# Editing a minibinder against Paenibacillus immunity protein 26

The target is immunity protein 26 from Paenibacillus: MPKKKIESQMGDIFSIAIDDEKFCYGQIVGMDTIVIYDIVVNEGQSIEDITSSSIMFLVHTTDAYIEDGKWHLLGNAPVSENIEFPQYKTYTLDGYVIINHNSNKLRKENKVEETSLTGKKSYTPNVVEEAVKSKFIRNEETPFTQRFLYTK

The starting design was a 70-residue minibinder: MIFYAQTILAPGFQFIPTYDENDEMVFLKVIKKDASKKTLKEAFKKLKKVLGKKYEIIKGIGVIYVKRKN

The predicted pose of the binder on its target:
């Protein structure tokens, strides 16, 4: 676990420098859960413009880079109620249960379509950085970047 | 390994793996909502007994981390 410098909070907006000139932006939207907005700029952006953009990625990661300042904290905004968070399946001694992105139990597995749900996975922040560079700088569509796409 | 950890702890513990760029698990976050300090201490002891040879078991606030040894 990385050292703490800054306590992160729900709704925190941060920037990621993706090369010498360009930035992208993310927001904390849940427990170990961020979105990356579909906006890349070489100048600063207002929080309103950032949060009005479409969501490109939804990914689980630690807050280590936010806390150590590698990802620059810009401010805070309400988390959109329109975000469609994935659900996950986890094993318990009583069988599989369905959990949300905050790891809260929702129900026991009881529907056929739920048999294909997977476990919740997280990635180190450097994986998120490589994914945004791959997508925004190199314009790549690989299985690596596709795993994080926010689509329904 | 995640499945094995799930079978040695009391019900209600959740296991969230964190992966690096090589898709290798670097640590496993073990949580139980509203778990008492006693419950977490017991879980820590069980994990350390079973996994402690291969993994470093670290207590955090309300959480246990299972990390590969170097």
């Amino acid at each position: 676990m990385p050292k703490k410098k800054i306590e992160s909070q729900m709704g925190d907006i941060f920037s990621i420098a993706i090369d010498d000139e360009k930035f992208c932006y993310g927001q904390i939207v849940g427990m170990d859960t961020i979105v990356i907005y579909d906006i890349v700029v070489n100048e600063g952006q207002s929080i309103e413009d950032i949060t009005s953009s479409s969501i490109m990625f939804l990914v689980h990661t630690t807050d280590a880079y936010i806390e150590d300042g590698k990802w620059h904290l810009l401010g805070n905004a309400p988390v959109s109620e329109n975000i469609e968070f994935p659900q996950y399946k986890t094993y318990t001694l009583d069988g599989y249960v369905i959990i949300n992105h905050n790891s809260n139990k929702l129900r026991k597995e009881n529907k056929v379509e739920e048999t294909s749900l997977t476990g919740k996975k997280s990635y180190t922040p450097n994986v998120v950085e490589e994914a945004v560079k791959s997508k925004f700088i190199r314009n790549e569509e690989t299985p690596f970047t596709q795993r994080f796409l926010y689509t329904k | 390994m995640i499945f094995y950890a799930q079978t040695i702890l009391a019900p209600g513990f959740q296991f969230i793996p964190t992966y690096d760029e090589n898709d290798e698990m670097v640590f496993l976050k073990v949580i139980k909502k509203d778990a008492s300090k006693k419950t977490l201490k017991e879980a820590f002891k069980k994990l350390k007994k079973v996994l402690g040879k291969k993994y470093e078991i670290i207590k955090g606030i309300g959480v246990i981390y299972v990390k590969r040894k170097n």

The site centred on the target's Lys120 to Thr124 loop, which paired with the binder's first strand through backbone hydrogen bonds. Target Asn126 and Arg147 met an acidic binder loop, while target Met31, Asp32 and Thr62 faced the second strand. Target Tyr91, Leu93, Ile99, Ser103 and Asn104 supplied further contacts. All structures and effects on binding here are a prediction model's guesses, presumably reasonable but never measured.

## Trial 1: Gln14Glu

Binder Gln14, in the first strand, lay against target Ile99 and Ser103, hydrogen bonding to the serine's side chain and backbone. With glutamate there, predicted binding was about the same, and the edit was not kept. Glu14 retained Ile99 and one bond to Ser103. Elsewhere, binder Gln6 gained a hydrogen bond to target Thr90 and binder Ile16 reached target Lys121, perhaps offsetting the lost bond.

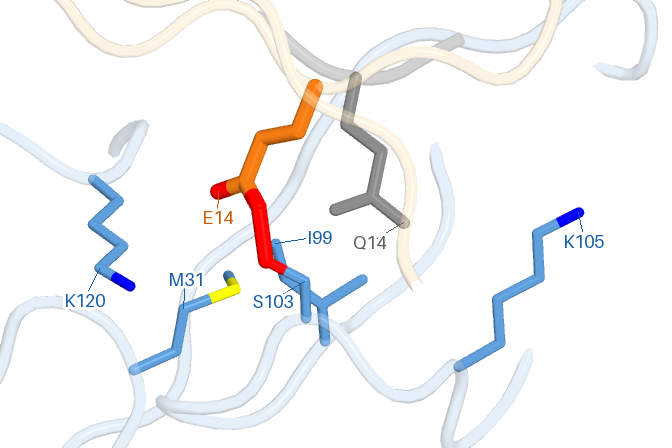
Gln14Glu is shown with the old side chain in gray, the new one in orange, and target residues including Ile99 and Ser103 in blue. Only one of the repeated predictions is pictured each time, with dashes for its possible hydrogen bonds; the description keeps to bonds found in a majority of the models.

## Trial 2: Thr18Asn

Asparagine replaced binder Thr18, a first-strand residue resting on target Ser122, Tyr123 and Thr124. The variant was predicted to bind worse than the start and could not be placed reliably. Threonine's branched side chain favors strands, so asparagine may have cost both backbone shape and packing.

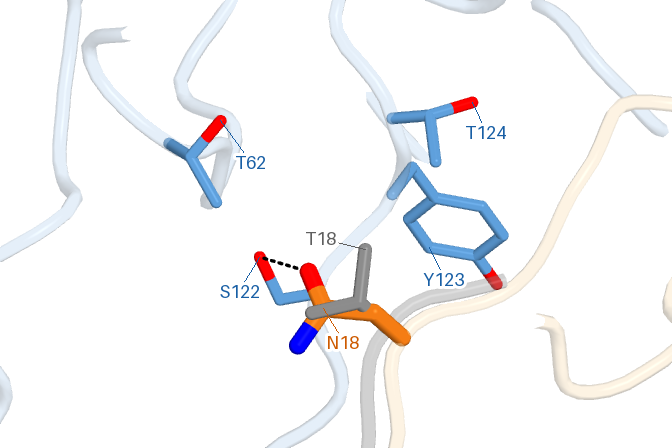
Thr18Asn is shown beside target Ser122, Tyr123 and Thr124.

## Trial 3: Tyr19Trp/Phe27Tyr

Two binder aromatics were enlarged. Tyr19 contacted target Lys121 and Tyr123 and paired its backbone with Ser122 and Thr124, while second-strand Phe27 touched target Thr62. Predicted affinity was lower, and no trustworthy binding position emerged. Tryptophan may have crowded the paired backbones, but the two edits' effects could not be separated.

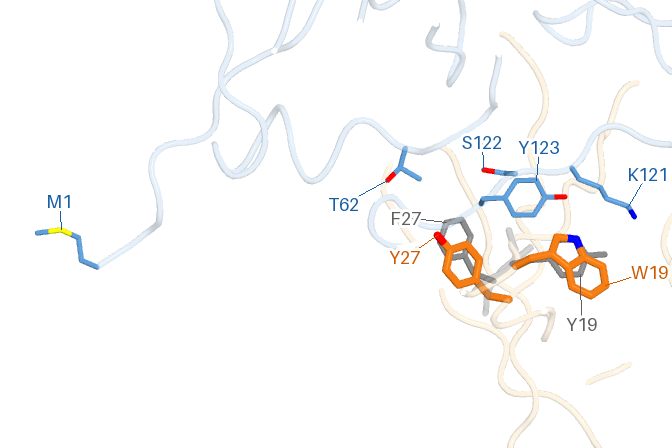
Tyr19Trp/Phe27Tyr appears with target Thr62, Lys121 and Tyr123.

## Trial 4: Pro17Tyr

Binder Pro17 sat against target Lys121 and shared a backbone hydrogen bond with Ser122. Changing it to tyrosine was predicted to weaken binding greatly. The complex's arrangement became uncertain, suggesting that proline's compact, rigid ring had helped fit the first strand to the target loop.

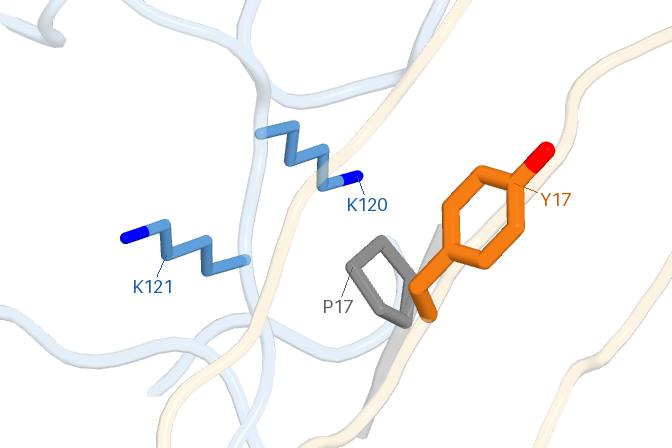
Pro17Tyr is overlaid on the earlier design's pose, near target Lys120 and Lys121.

## Trial 5: Thr7Phe

Thr7, in the binder's first helix, only grazed target Leu93. Phenylalanine left predicted binding essentially unchanged. The ring also just brushed Leu93, so its extra hydrophobic surface probably found little to bury against.

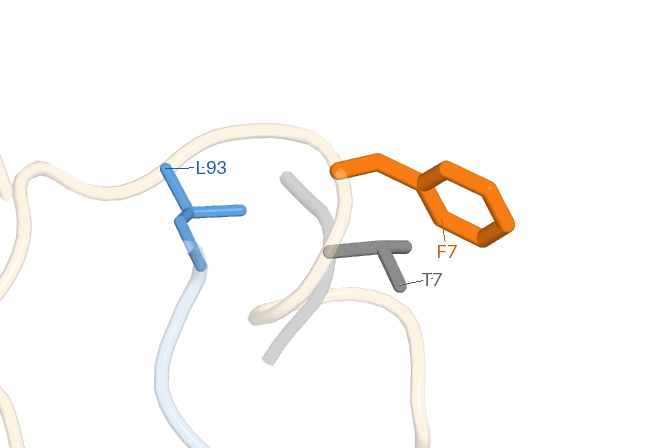
Thr7Phe is shown with target Leu93.

## Trial 6: Asp20Glu

This edit lengthened binder Asp20, a loop residue in marginal contact with target Thr124 and Val127. The variant was predicted to bind more weakly, with no dependable placement on the target. Such faint contacts did not explain the loss, though aspartate may have better suited the turn after the first strand.

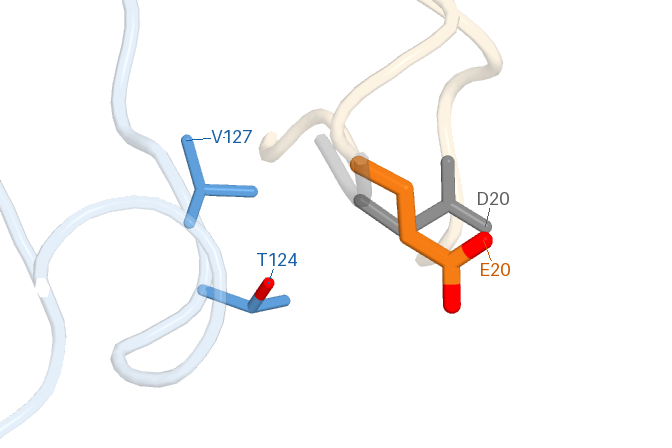
Asp20Glu appears near target Thr124 and Val127.

## Trial 7: Ile16Gln

Binder Ile16, which leaned on target Lys120 from the first strand, became glutamine. Predicted affinity hardly moved, so the start remained the running best. Gln16 kept that contact and added a hydrogen bond to target Ser103, which may only have repaid the cost of taking a polar group out of water.

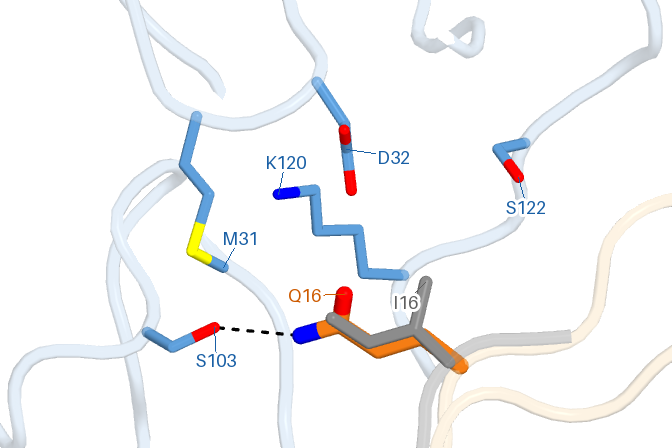
Ile16Gln is shown among target residues including Ser103, Lys120 and Ser122.

## Trial 8: Gln14Glu/Ile61Glu

Glutamate replaced both binder Gln14, beside target Ile99 and Ser103, and binder Ile61, a loop residue without lasting target contact. The pair was predicted to bind more tightly and became the running best.

Glu14 again touched Ile99 and bonded to Ser103, and binder Gln6 again bonded to target Thr90. Since Gln14Glu alone had been neutral, Ile61Glu probably made the difference, by itself or in combination. Glu61 did not engage the target, so the contacts left the gain unexplained.

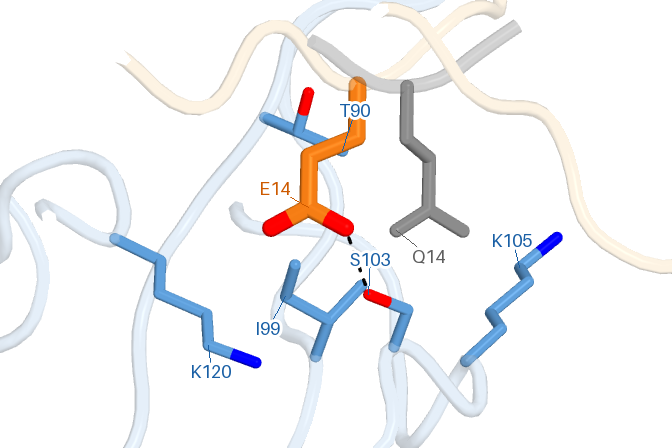
The Gln14Glu edit of this pair is shown with target Thr90, Ile99 and Ser103.

## Trial 9: Lys33Ile

Binder Lys33, in the loop after the second strand, touched and hydrogen bonded to target Asn104. Isoleucine there was predicted to strengthen binding, and the edit was carried forward.

Ile33 settled against target Val97. The backbone of binder Phe13 gained a hydrogen bond to target Thr90, while binder Gln6 let go of target Thr90 and Tyr91. A compact hydrophobic side chain plausibly suited this patch and let the neighboring contacts rearrange.

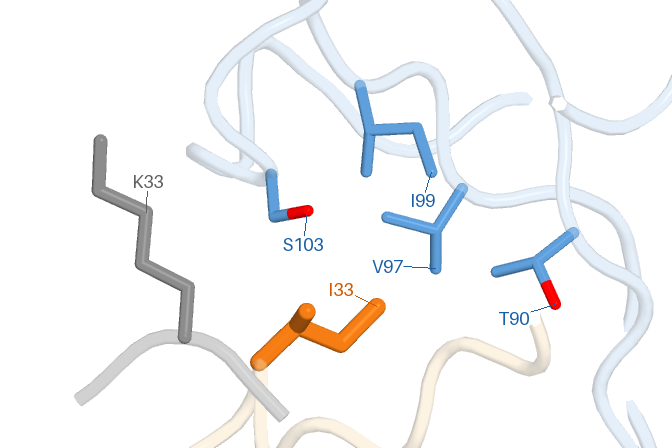
Lys33Ile is shown near target Thr90, Val97, Ile99 and Ser103, with the old binder overlaid on the new pose.

## Trial 10: Pro17Leu

Leucine was tried at binder Pro17, which still contacted target Lys121 and the Ser122 backbone. Predicted binding was far weaker than for the running best. The binder adopted a different pose, in which Leu17 had no consistent partner. With both an aromatic and an aliphatic replacement faring badly, proline's shape seemed to matter more than hydrophobic bulk.

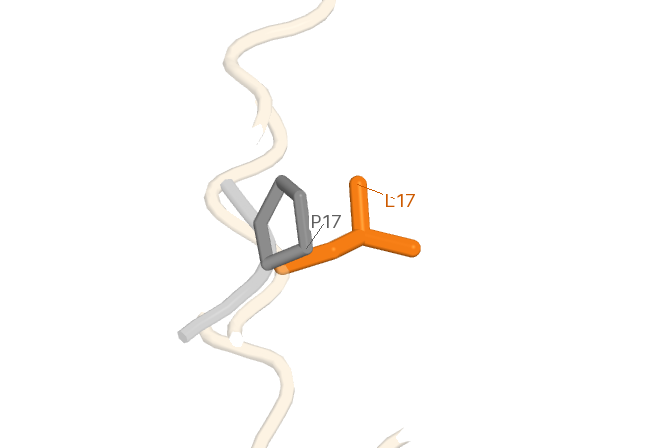
Pro17Leu is shown with the old binder overlaid on the new pose and no target residue close enough to draw.

## Trial 11: Gly62Glu

Binder Gly62, a loop residue with no regular target contact, became glutamate. The variant was predicted to bind about as well and was not kept. Glu62 found no partner either, suggesting that extra negative charge in this loop was not automatically useful.

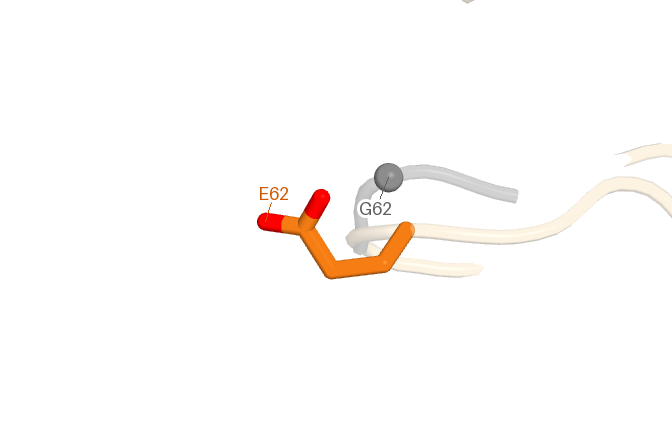
Gly62Glu appears without any target residue in drawing range.

## Trial 12: Phe27Glu

This edit put an acid in place of binder Phe27, whose ring lay on target Thr62. Predicted affinity was higher, making this the new running best.

Glu27 had no stable target contact, and binder Ile31 left target Met31. However, binder Pro11 gained packing against target Tyr91, and binder Asp34 now touched and hydrogen bonded to target Thr92. Removing the ring may have let the binder settle toward that part of the site.

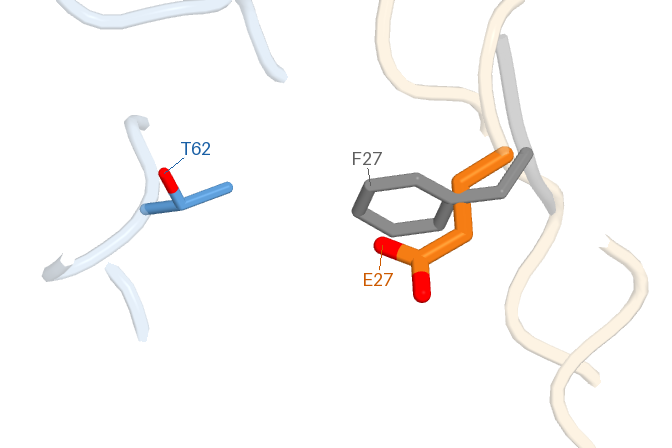
Phe27Glu is shown with target Thr62.

## Trial 13: Lys37Glu/Val50Lys

Both edits fell in the binder's second helix, where neither Lys37 nor Val50 held onto the target. Predicted binding stayed level, and neither was retained. The new residues also remained outside the interface, which probably explained why their charges mattered little.

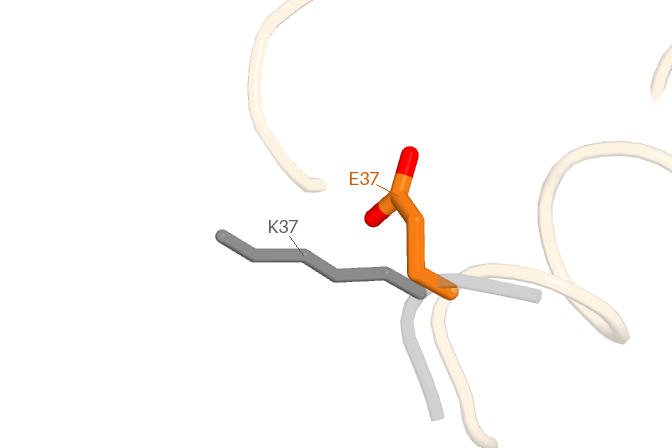
The Lys37Glu edit of this pair is shown, with no target residue near enough to include.

## Trial 14: Tyr19Phe

This edit removed the hydroxyl from binder Tyr19, which rested against target Lys121 and Tyr123. The variant was predicted to bind worse. Phe19 preserved that packing and the backbone bonds to target Ser122 and Thr124, but binder Pro11 lost target Tyr91 and binder Asp34 lost target Thr92. The hydroxyl may have influenced how the whole binder sat, although the local contacts did not show how.

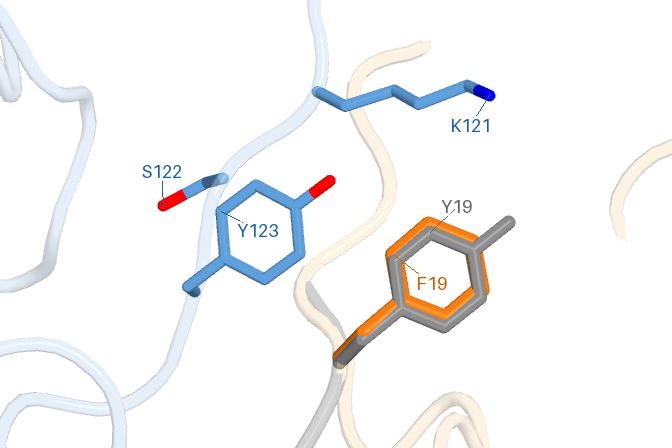
Tyr19Phe appears beside target Lys121, Ser122 and Tyr123.

## Trial 15: Lys59Leu

Lys59, in the binder's third strand, had no persistent target partner. Swapping it for leucine made no appreciable difference to predicted affinity, and the running best stood. Leu59 also stayed clear, presumably leaving no target surface for it to bury.

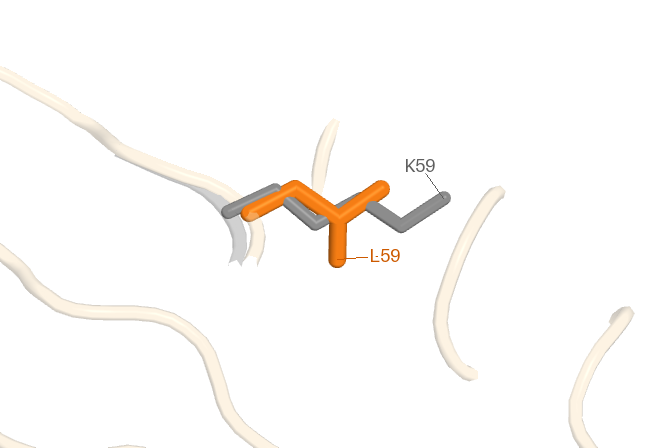
Lys59Leu is shown with no target residue close enough to draw.

## Trial 16: Glu21Met/Ile33Met

Two binder loop residues became methionine. Glu21 hydrogen bonded to target Asn126, and Ile33 by now rested on target Thr92 and Ser103. The pair was predicted to bind far more weakly and was dropped.

Met21 lay against target Asn126, Val127 and Glu130 without the hydrogen bond, and Met33 shifted to target Thr90 and Val97. Binder Ile31 lost target Ser103, and binder Asp34 lost its bonds to target Thr92 and the Leu93 backbone. The new packing apparently could not replace those interactions, though neither edit could be blamed alone.

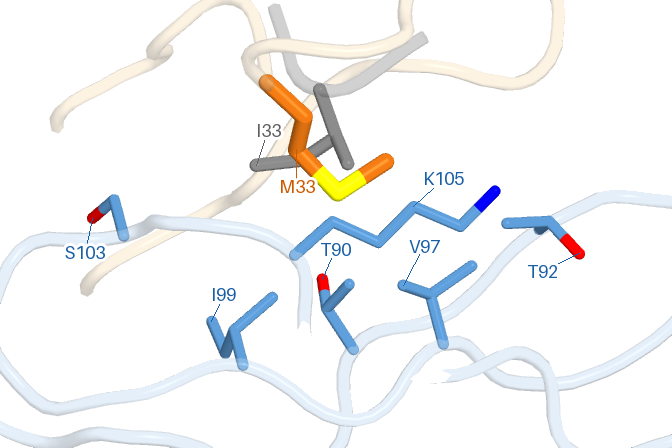
The Ile33Met edit of this pair is shown with target Thr90, Thr92, Val97 and Ser103.

## The final design

The overall best carried Gln14Glu/Phe27Glu/Lys33Ile/Ile61Glu. It was predicted to bind far better than the start, with a confidently modelled interface.

Its sequence was: MIFYAQTILAPGFEFIPTYDENDEMVELKVIKIDASKKTLKEAFKKLKKVLGKKYEIIKGEGVIYVKRKN

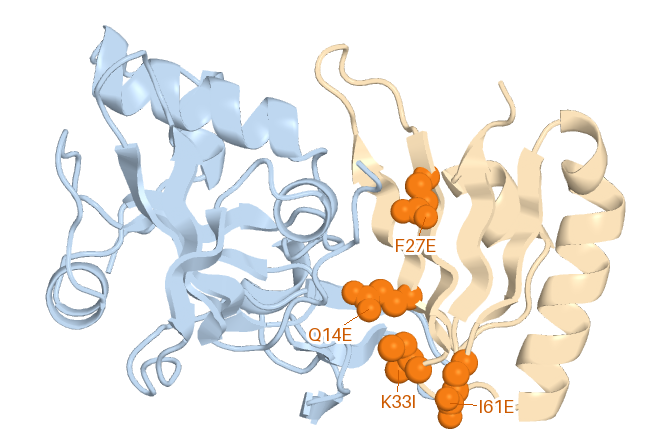
The whole final complex is shown with the target in pale blue, the binder in pale orange, and side chains that differ from the start as orange spheres.

## What this target wants from a binder

The predictions favored a binder strand paired with the backbone of target Ser122 and Thr124. It did best with rigid Pro17, branched Thr18 and hydroxyl-bearing aromatic Tyr19, followed by short, acidic Asp20. Binder positions 14 and 16 were more tolerant, accepting glutamate and glutamine respectively.

A second contact area lay around target Thr90 to Leu93, Ile99 and Ser103, met by binder Pro11 to Glu14, Ile31, Ile33 and Asp34. Here the predictions favored hydrophobic isoleucine over lysine at binder position 33, along with poses that preserved Asp34's hydrogen bonds. The best design also kept binder Glu21 bonded to target Asn126 and a salt bridge from binder Lys29 to target Asp32. Glutamates at binder positions 27 and 61 seemed to help indirectly, the latter tested only alongside Glu14.

The predictions argued most strongly against bulky replacements for binder Pro17 and against methionines at 21 and 33 together. They also disfavored even conservative edits at binder positions 18 to 20, while hydrophobic side chains added at the fringe or outside the interface brought no predicted gain.